# Fitting a nanobody to a YhzD-like protein

The target, a YhzD-like protein from Laceyella: MYHMTVYSENGEVLIDQAVEAATDAAAKQEAHRLLQEKGYETKPHRVFHRTGRLVMFKPHQFDTKTSKATI

The starting nanobody, 119 residues long: QVQLAETGGGLVQPGGARTLSCAASESISSLLFMGWYRQAPGKPRELVAEINLGGEINYGDSLKGRFTISRDNAANTVNLQMNNLAPEDTALYYCNAETFVHRRAKEYWGQGTQVTVSS

Co-folded model of the target and the binder:
């Protein structure tokens, strides 16, 4: 079973849902589709098996426009 | 609710070493992801390292193999060993964790610990 999280640049949860897939490859493909559909490809995200195995990972990156999040 | 507390920051000379520790208010064996980010003044916060429950590790691209993340279950900490420190490593280092319980994910951040590498 796979799961997906997507966050805003401020750390707010935008997506927190199951990804229905039989394999890591299928989970990655479905997650890519969802990211593109929402326009969230550049946002921080994880796609993972429920055991913690990562399938896709884009770490947080608070850019200079969000400097208020530094504290 | 998970609270994360960083320790180990401070002033260090170039070429020195330092270990950061992140203590969690819950058992780290129940935290699906734990890791470290850092933020230098005027720069984006960037991944340093992340370790999952199974021990799989992701390092940030800028570390040149000088940093190692590990879990210490006995101490209930996630530790970052930093070697051969350079002025470019000066930053506020944040502990980060993500839980996955009952099909819901939640993310937590520590307050950060300052590491300063002075020439």
């Amino acid at each position: 079973m796979y799961h997906m999280t997507v966050y805003s640049e401020n750390g707010e949860v935008l997506i927190d849902q199951a990804v229905e897939a039989a394999t890591d490859a299928a989970a990655k493909q479905e997650a890519h589709r969802l990211l593109q559909e929402k326009g969230y490809e550049t946002k921080p995200h994880r796609v993972f098996h429920r055991t913690g195995r990562l399938v896709m990972f884009k770490p947080h990156q608070f850019d200079t426009k969000t400097s208020k999040a530094t504290i | 609710q998970v609270q994360l507390a960083e320790t180990g920051g401070g002033l260090v000379q170039p070429g020195g070493a330092r270990t950061l520790s992140c203590a969690a208010s819950e058992s780290i064996s129940s935290l699906l992801f734990m890791g470290w980010y850092r933020q230098a003044p005027g720069k984006p916060r960037e991944l340093v390292a992340e370790i999952n429950l199974g021990g799989e590790i992701n390092y940030g691209d800028s570390l040149k193999g000088r940093f190692t993340i590990s879990r210490d279950n006995a101490a209930n900490t996630v530790n970052l060993q930093m070697n051969n420190l350079a002025p470019e490593d000066t930053a506020l280092y944040y502990c980060n964790a993500e839980t996955f319980v009952h099909r819901r994910a939640k993310e937590y951040w520590g307050q950060g610990t300052q590491v300063t590498v002075s020439s």

On the target, the site spanned strands carrying H3, T5, Y7, D16, R46, F48 and F57, and loops that included R50 to L54 and P59 to T64. The nanobody met it with all three CDR loops and part of its framework. Residues are numbered sequentially along each chain, without an antibody numbering scheme.

Every structure and binding effect we will look at was predicted by computer, not measured at the bench. Each mutant was built on the best design so far, which we will call the reference, and compared with it. All swaps were in the binder.

## 1. N52K

We begin in CDR2, where N52K replaced an asparagine that lay against the target's G52 and hydrogen-bonded to its backbone.

This mutant came out far behind in the prediction, and the complex could not be modelled reliably. A short amide suits a close approach to a backbone, and a long, charged lysine probably could not fit the same way.

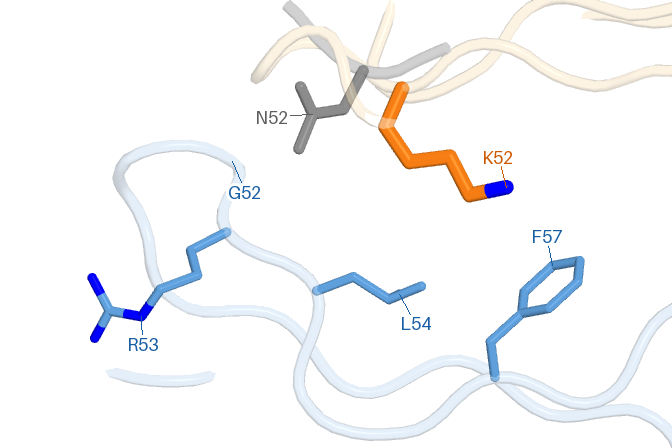
N52K near target G52, R53, L54 and F57, with the old side chain gray, the new one orange and the target's residues blue. Throughout, dashed lines are the polar contacts of just the one model drawn; the text follows the consensus of the predictions, so the two can differ.

## 2. R103D

R103D reversed a charge in CDR3, at an arginine that only brushed the target's H3 and D16.

The prediction put it about level with the reference, which stayed. Aspartate brushed the same residues, and binder P44 lost touch with target D63. Charge seemed to matter little this far out on the rim.

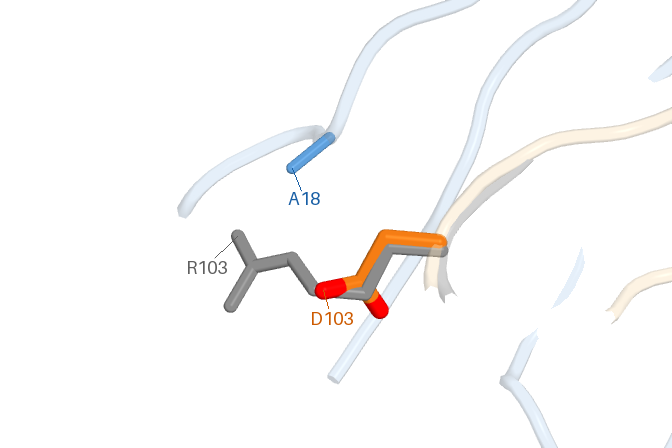
R103D, shown with target A18.

## 3. L32V and E107D

Here two side chains were shortened. L32V changed a CDR1 leucine resting on target F48 and G52, while E107D changed a CDR3 glutamate that lay against target Y7 and H60 and hydrogen-bonded to H60.

The pair came out behind in the prediction. Valine made no lasting contact. Aspartate kept Y7 and the hydrogen bond, and added a salt bridge to target R46. Lost reach may explain the result, though either swap could be responsible.

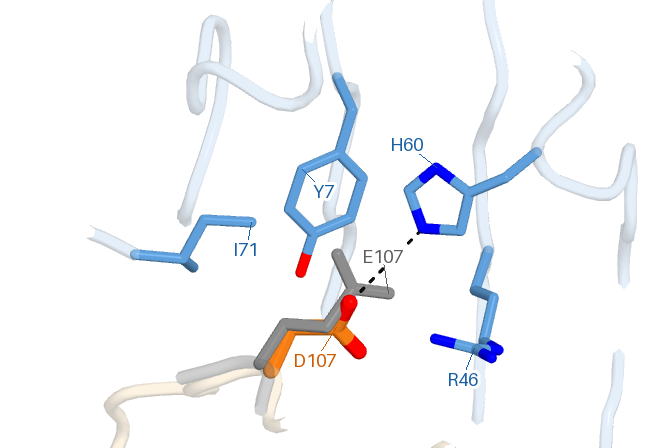
E107D among target Y7, R46, H60 and I71.

## 4. E50L and A105T

E50L replaced a CDR2 glutamate that formed a salt bridge with target R46 and touched F57. Alongside it, A105T changed a CDR3 alanine whose backbone hydrogen-bonded to target D16.

This mutant came out ahead in the prediction, and both swaps entered the reference. Leucine nestled against R46 and F57. Threonine kept the backbone bond, added hydrogen bonds to target T5 and D16, and pressed against both of them and F48. Binder E107 picked up a salt bridge to R46, while binder F100 left target R50. Greasier packing beside F57 and a well-placed hydroxyl could both have helped, but we cannot divide the credit.

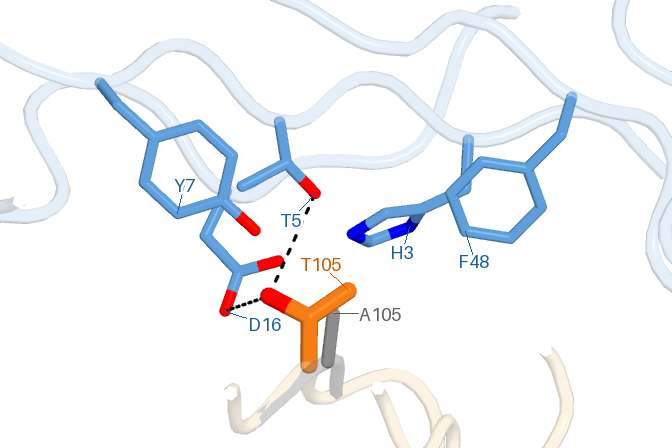
A105T with target H3, T5, Y7, D16 and F48.

## 5. N58D

N58D put a negative charge on a CDR2 residue that leaned against target F57.

In the prediction, it fell behind. Aspartate only grazed F57, binder L32 and F33 slipped off target G52, and binder L50 left R46. A carboxylate is likely a poor neighbour for an aromatic face, which cannot replace the water around the charge.

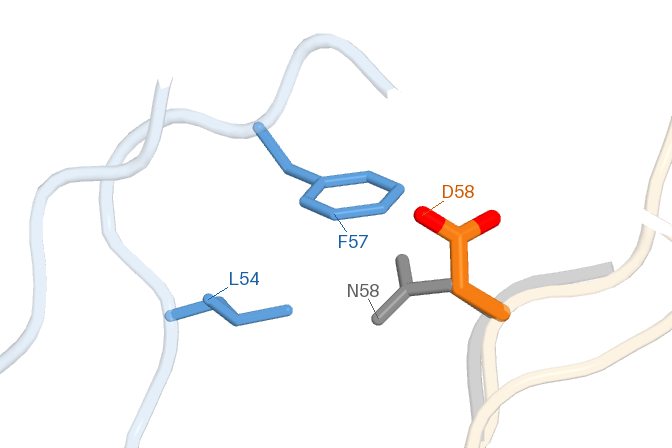
N58D beside target L54 and F57.

## 6. L32S

Next, L32S put a small polar residue in place of the leucine covering target F48 and G52.

The mutant came out far behind in the prediction. Serine held no consistent contact, and binder L50 lost target R46. Since this swap stood alone, it pointed directly at the leucine, whose nonpolar bulk was probably needed to cover F48.

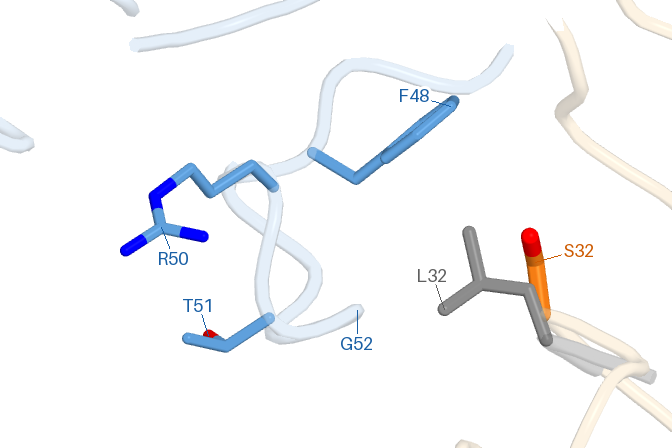
L32S facing target F48, R50, T51 and G52.

## 7. E107Y

E107Y exchanged an acid for an aromatic ring. The glutamate had touched target Y7, hydrogen-bonded to H60 and formed a salt bridge with R46.

The prediction left this one far behind. Tyrosine still met Y7 and found the backbone of target G11, but gave up H60 and R46. Binder L32 and F33 lost target G52, and binder L50 lost R46. The new hydrogen bond to G11 apparently could not replace what the carboxylate had done.

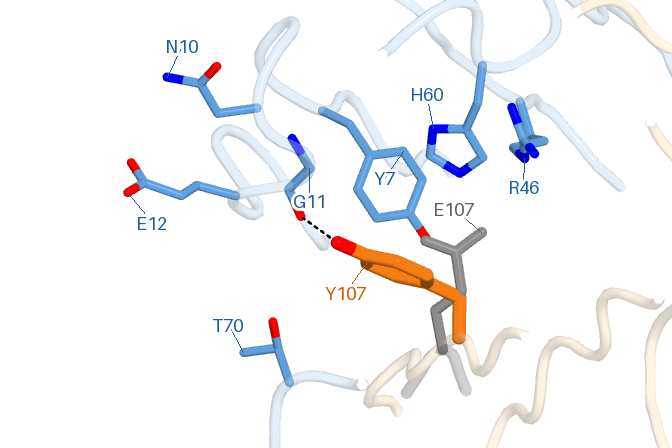
E107Y with target residues including Y7, G11, R46 and H60.

## 8. F33D and F100W

Two phenylalanines changed together. F33D replaced the CDR1 ring set among target R46, F48, G52 and L54, and F100W enlarged the CDR3 ring lying on target M1, H3 and F48.

They came out far behind in the prediction, with no dependable arrangement of the two proteins. Aspartate may have brought charge into a largely greasy patch, or tryptophan may have been too bulky.

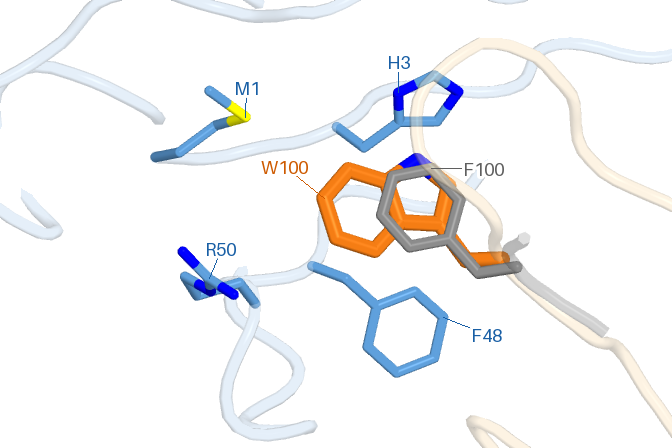
F100W near target M1, H3, F48 and R50.

## 9. L32V and E107H

L32V again trimmed the leucine over target F48 and G52. This time its partner was E107H, at the glutamate touching target Y7, R46 and H60.

Far behind was where the prediction placed this mutant, and its docking was too uncertain to read contacts from. Valine had fallen short of the target before, and histidine lacks a negative charge, so both sites may have suffered.

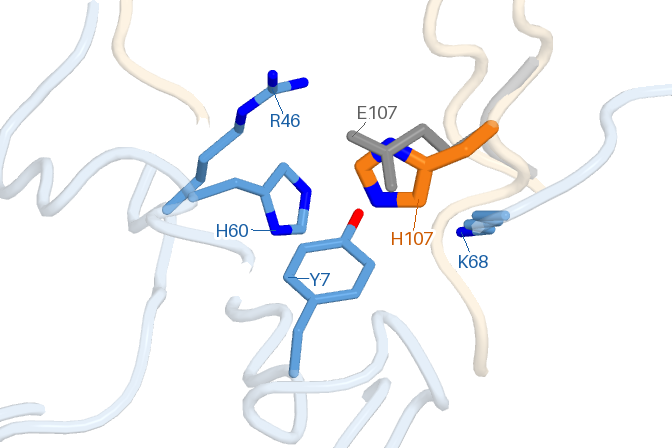
E107H laid onto the reference's pose, with target Y7, R46, H60 and K68.

## 10. F33L and N58Y

F33L removed the ring that contacted target R46, F48, G52 and L54, while N58Y added one at the asparagine beside target F57.

The mutant came out roughly even in the prediction, so neither swap was kept. Leucine retained only F48, whereas tyrosine reached both L54 and F57. Binder L32 lost target G52, and in the framework Y37 lost target P59 and R45 lost its backbone bond to target F62. A gain at 58 may have offset a loss at 33, or both effects may have been small.

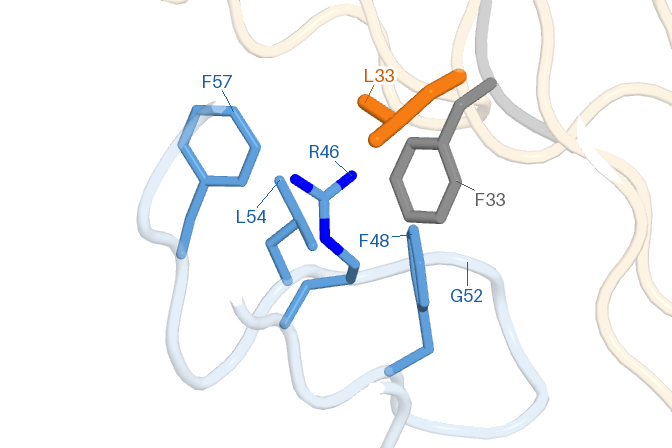
F33L among target R46, F48, G52, L54 and F57.

## 11. E98I

E98I placed a branched hydrocarbon in CDR3, where a glutamate had hydrogen-bonded to target Y7 and lain against R46, forming a salt bridge with it.

The prediction put it ahead, and it became the reference. Isoleucine simply rested on R46. Elsewhere, binder R45 lost its backbone bond to target F62, binder L50 left R46, and binder N58 left F57. The contacts alone do not explain the gain. One possibility is that burying the glutamate cost more in lost water than its bonds repaid, while isoleucine suited the nonpolar stem of the arginine.

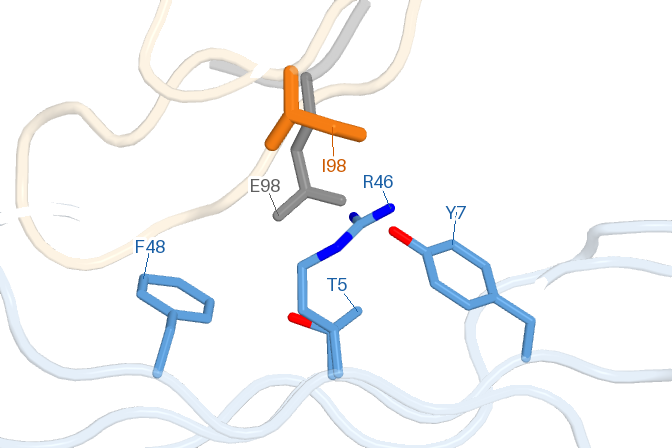
E98I with target T5, Y7, R46 and F48.

## 12. L50V and F100S

L50V shortened the leucine on target F57, and F100S removed the ring lying across target H3, F48 and R50.

This combination finished far behind in the prediction. Valine still touched F57, and binder N58 regained it, but serine had no stable partner. Binder T105 also lost its hydrogen bond to target T5 and its contact with F48. The missing ring is the likelier cause, although it was not tested alone.

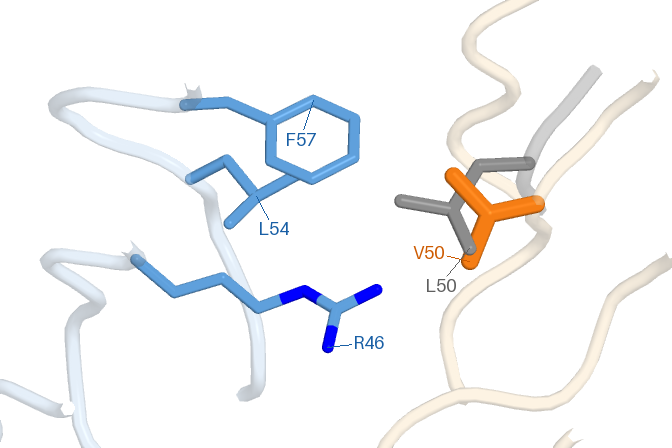
L50V beside target R46, L54 and F57.

## 13. E56Q

E56Q neutralized a CDR2 glutamate that skimmed target G52, R53 and L54.

It came out neither ahead nor behind in the prediction and was not carried forward. Glutamine skimmed R53 and L54 much as before. Despite the nearby arginine, the charge apparently contributed little.

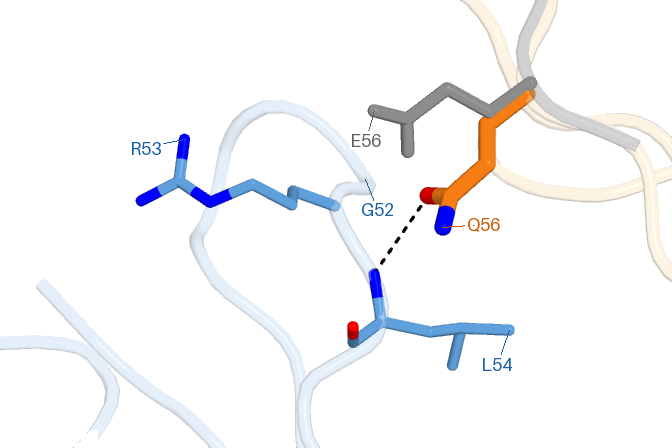
E56Q near target G52, R53 and L54.

## 14. I98M and E107G

I98M changed the isoleucine resting on target R46. With it, E107G removed the side chain that met target Y7 and hydrogen-bonded to H60.

The prediction had the mutant far behind. Methionine reached R46 and F48, but glycine made no sustained contact. Binder Y37 lost target P59 and its bond to the H60 backbone, and binder T105 lost its bond to T5, though a little packing appeared at target F62 and D16. Losing the glutamate plausibly loosened the hold around H60, but methionine may share the blame.

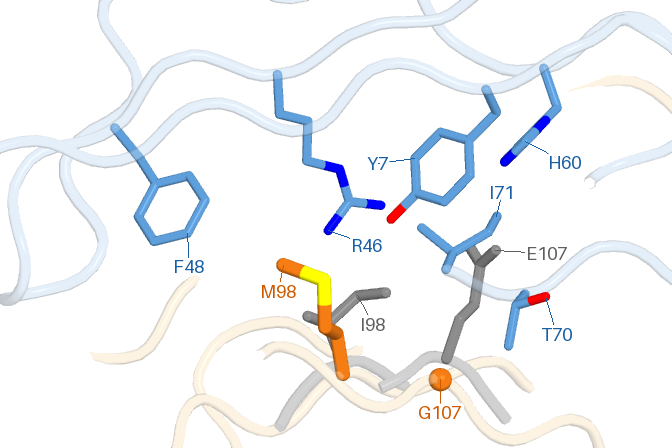
I98M and E107G with target residues including Y7, R46, F48 and H60.

## 15. F100H and E107T

F100H put a smaller, polar ring where phenylalanine met target H3, F48 and R50. E107T shortened and neutralized the glutamate at target Y7 and H60.

Together they came out far behind in the prediction, and no trustworthy binding geometry emerged. CDR3 may have lost both a greasy contact and a polar anchor, though we cannot separate the two.

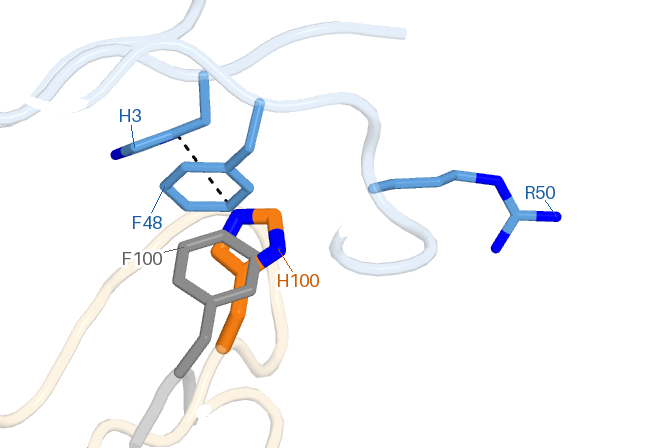
F100H with target H3, F48 and R50.

## 16. L32S

L32S returned, now in a reference carrying I98, where the leucine still covered target F48 and G52.

Once again it landed far behind in the prediction, this time without a credible placement on the target. The gain at 98 evidently did not make the leucine dispensable.

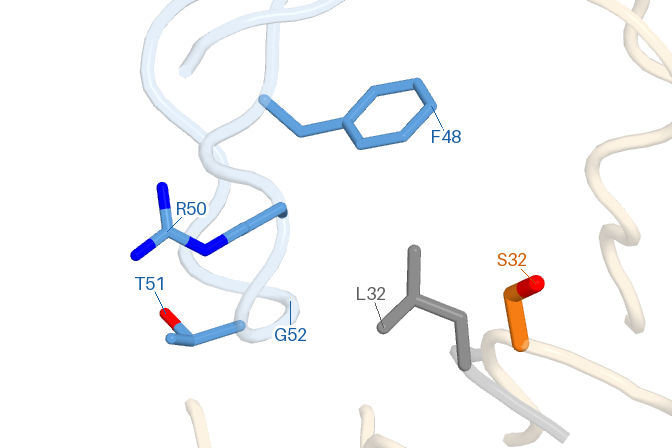
L32S opposite target F48, R50, T51 and G52.

## 17. L53I and N58M

In CDR2, L53I altered a leucine with no regular target contact, and N58M replaced an asparagine that by now only grazed target L54 and F57.

This mutant came out ahead in the prediction, and both swaps were kept. Isoleucine just brushed target T51, methionine settled against F57, and binder L50 gained target L54. A flexible, nonpolar side chain beside F57 is an appealing explanation, though L53I may have contributed by shaping the loop.

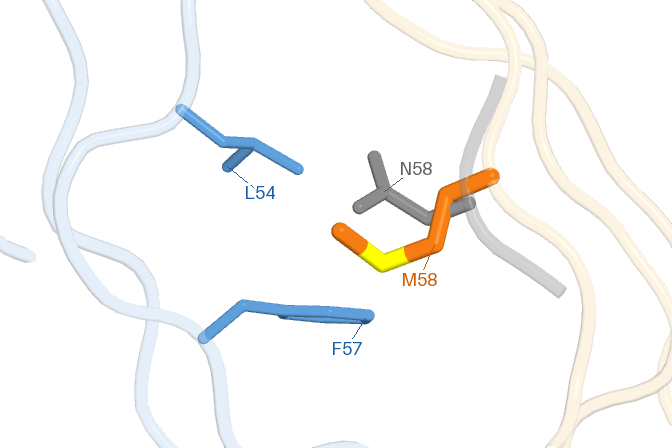
N58M beside target L54 and F57.

## What this target wants

That last mutant was the best overall. Carrying E50L, L53I, N58M, E98I and A105T, it came out far ahead of the starting nanobody in the prediction, with a confidently modelled interface.

Its sequence: QVQLAETGGGLVQPGGARTLSCAASESISSLLFMGWYRQAPGKPRELVALINIGGEIMYGDSLKGRFTISRDNAANTVNLQMNNLAPEDTALYYCNAITFVHRRTKEYWGQGTQVTVSS

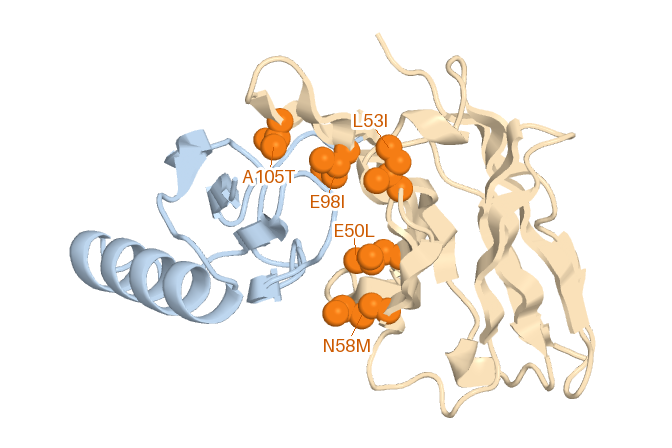
The whole final complex, with the target pale blue, the binder pale orange and the side chains that differ from the start as orange spheres.

The predictions favor nonpolar cover over the target's F48, L54 and F57. On the binder, that meant L32 and phenylalanines at 33 and 100 around F48, with L50 and M58 at F57. Leucine at 33 was tolerated alongside Y58. Against target R46, isoleucine at 98 was preferred to glutamate, despite the lost salt bridge.

They also favor a few well-placed polar groups: binder N52 at the target's G52 backbone, T105 at T5 and D16, and E107 at Y7 and H60. Framework residues Y37, Q39, P44, R45, L47 and W109 held the target's stretch from F57 to D63, but were never varied. Charge at 56 and 103 made little predicted difference.

Finally, the predictions argue against shrinking L32, placing lysine at 52 or aspartate at 58, and replacing E107. Every mutant that altered F100 also fell far behind, though always with a second swap, so that warning is less certain.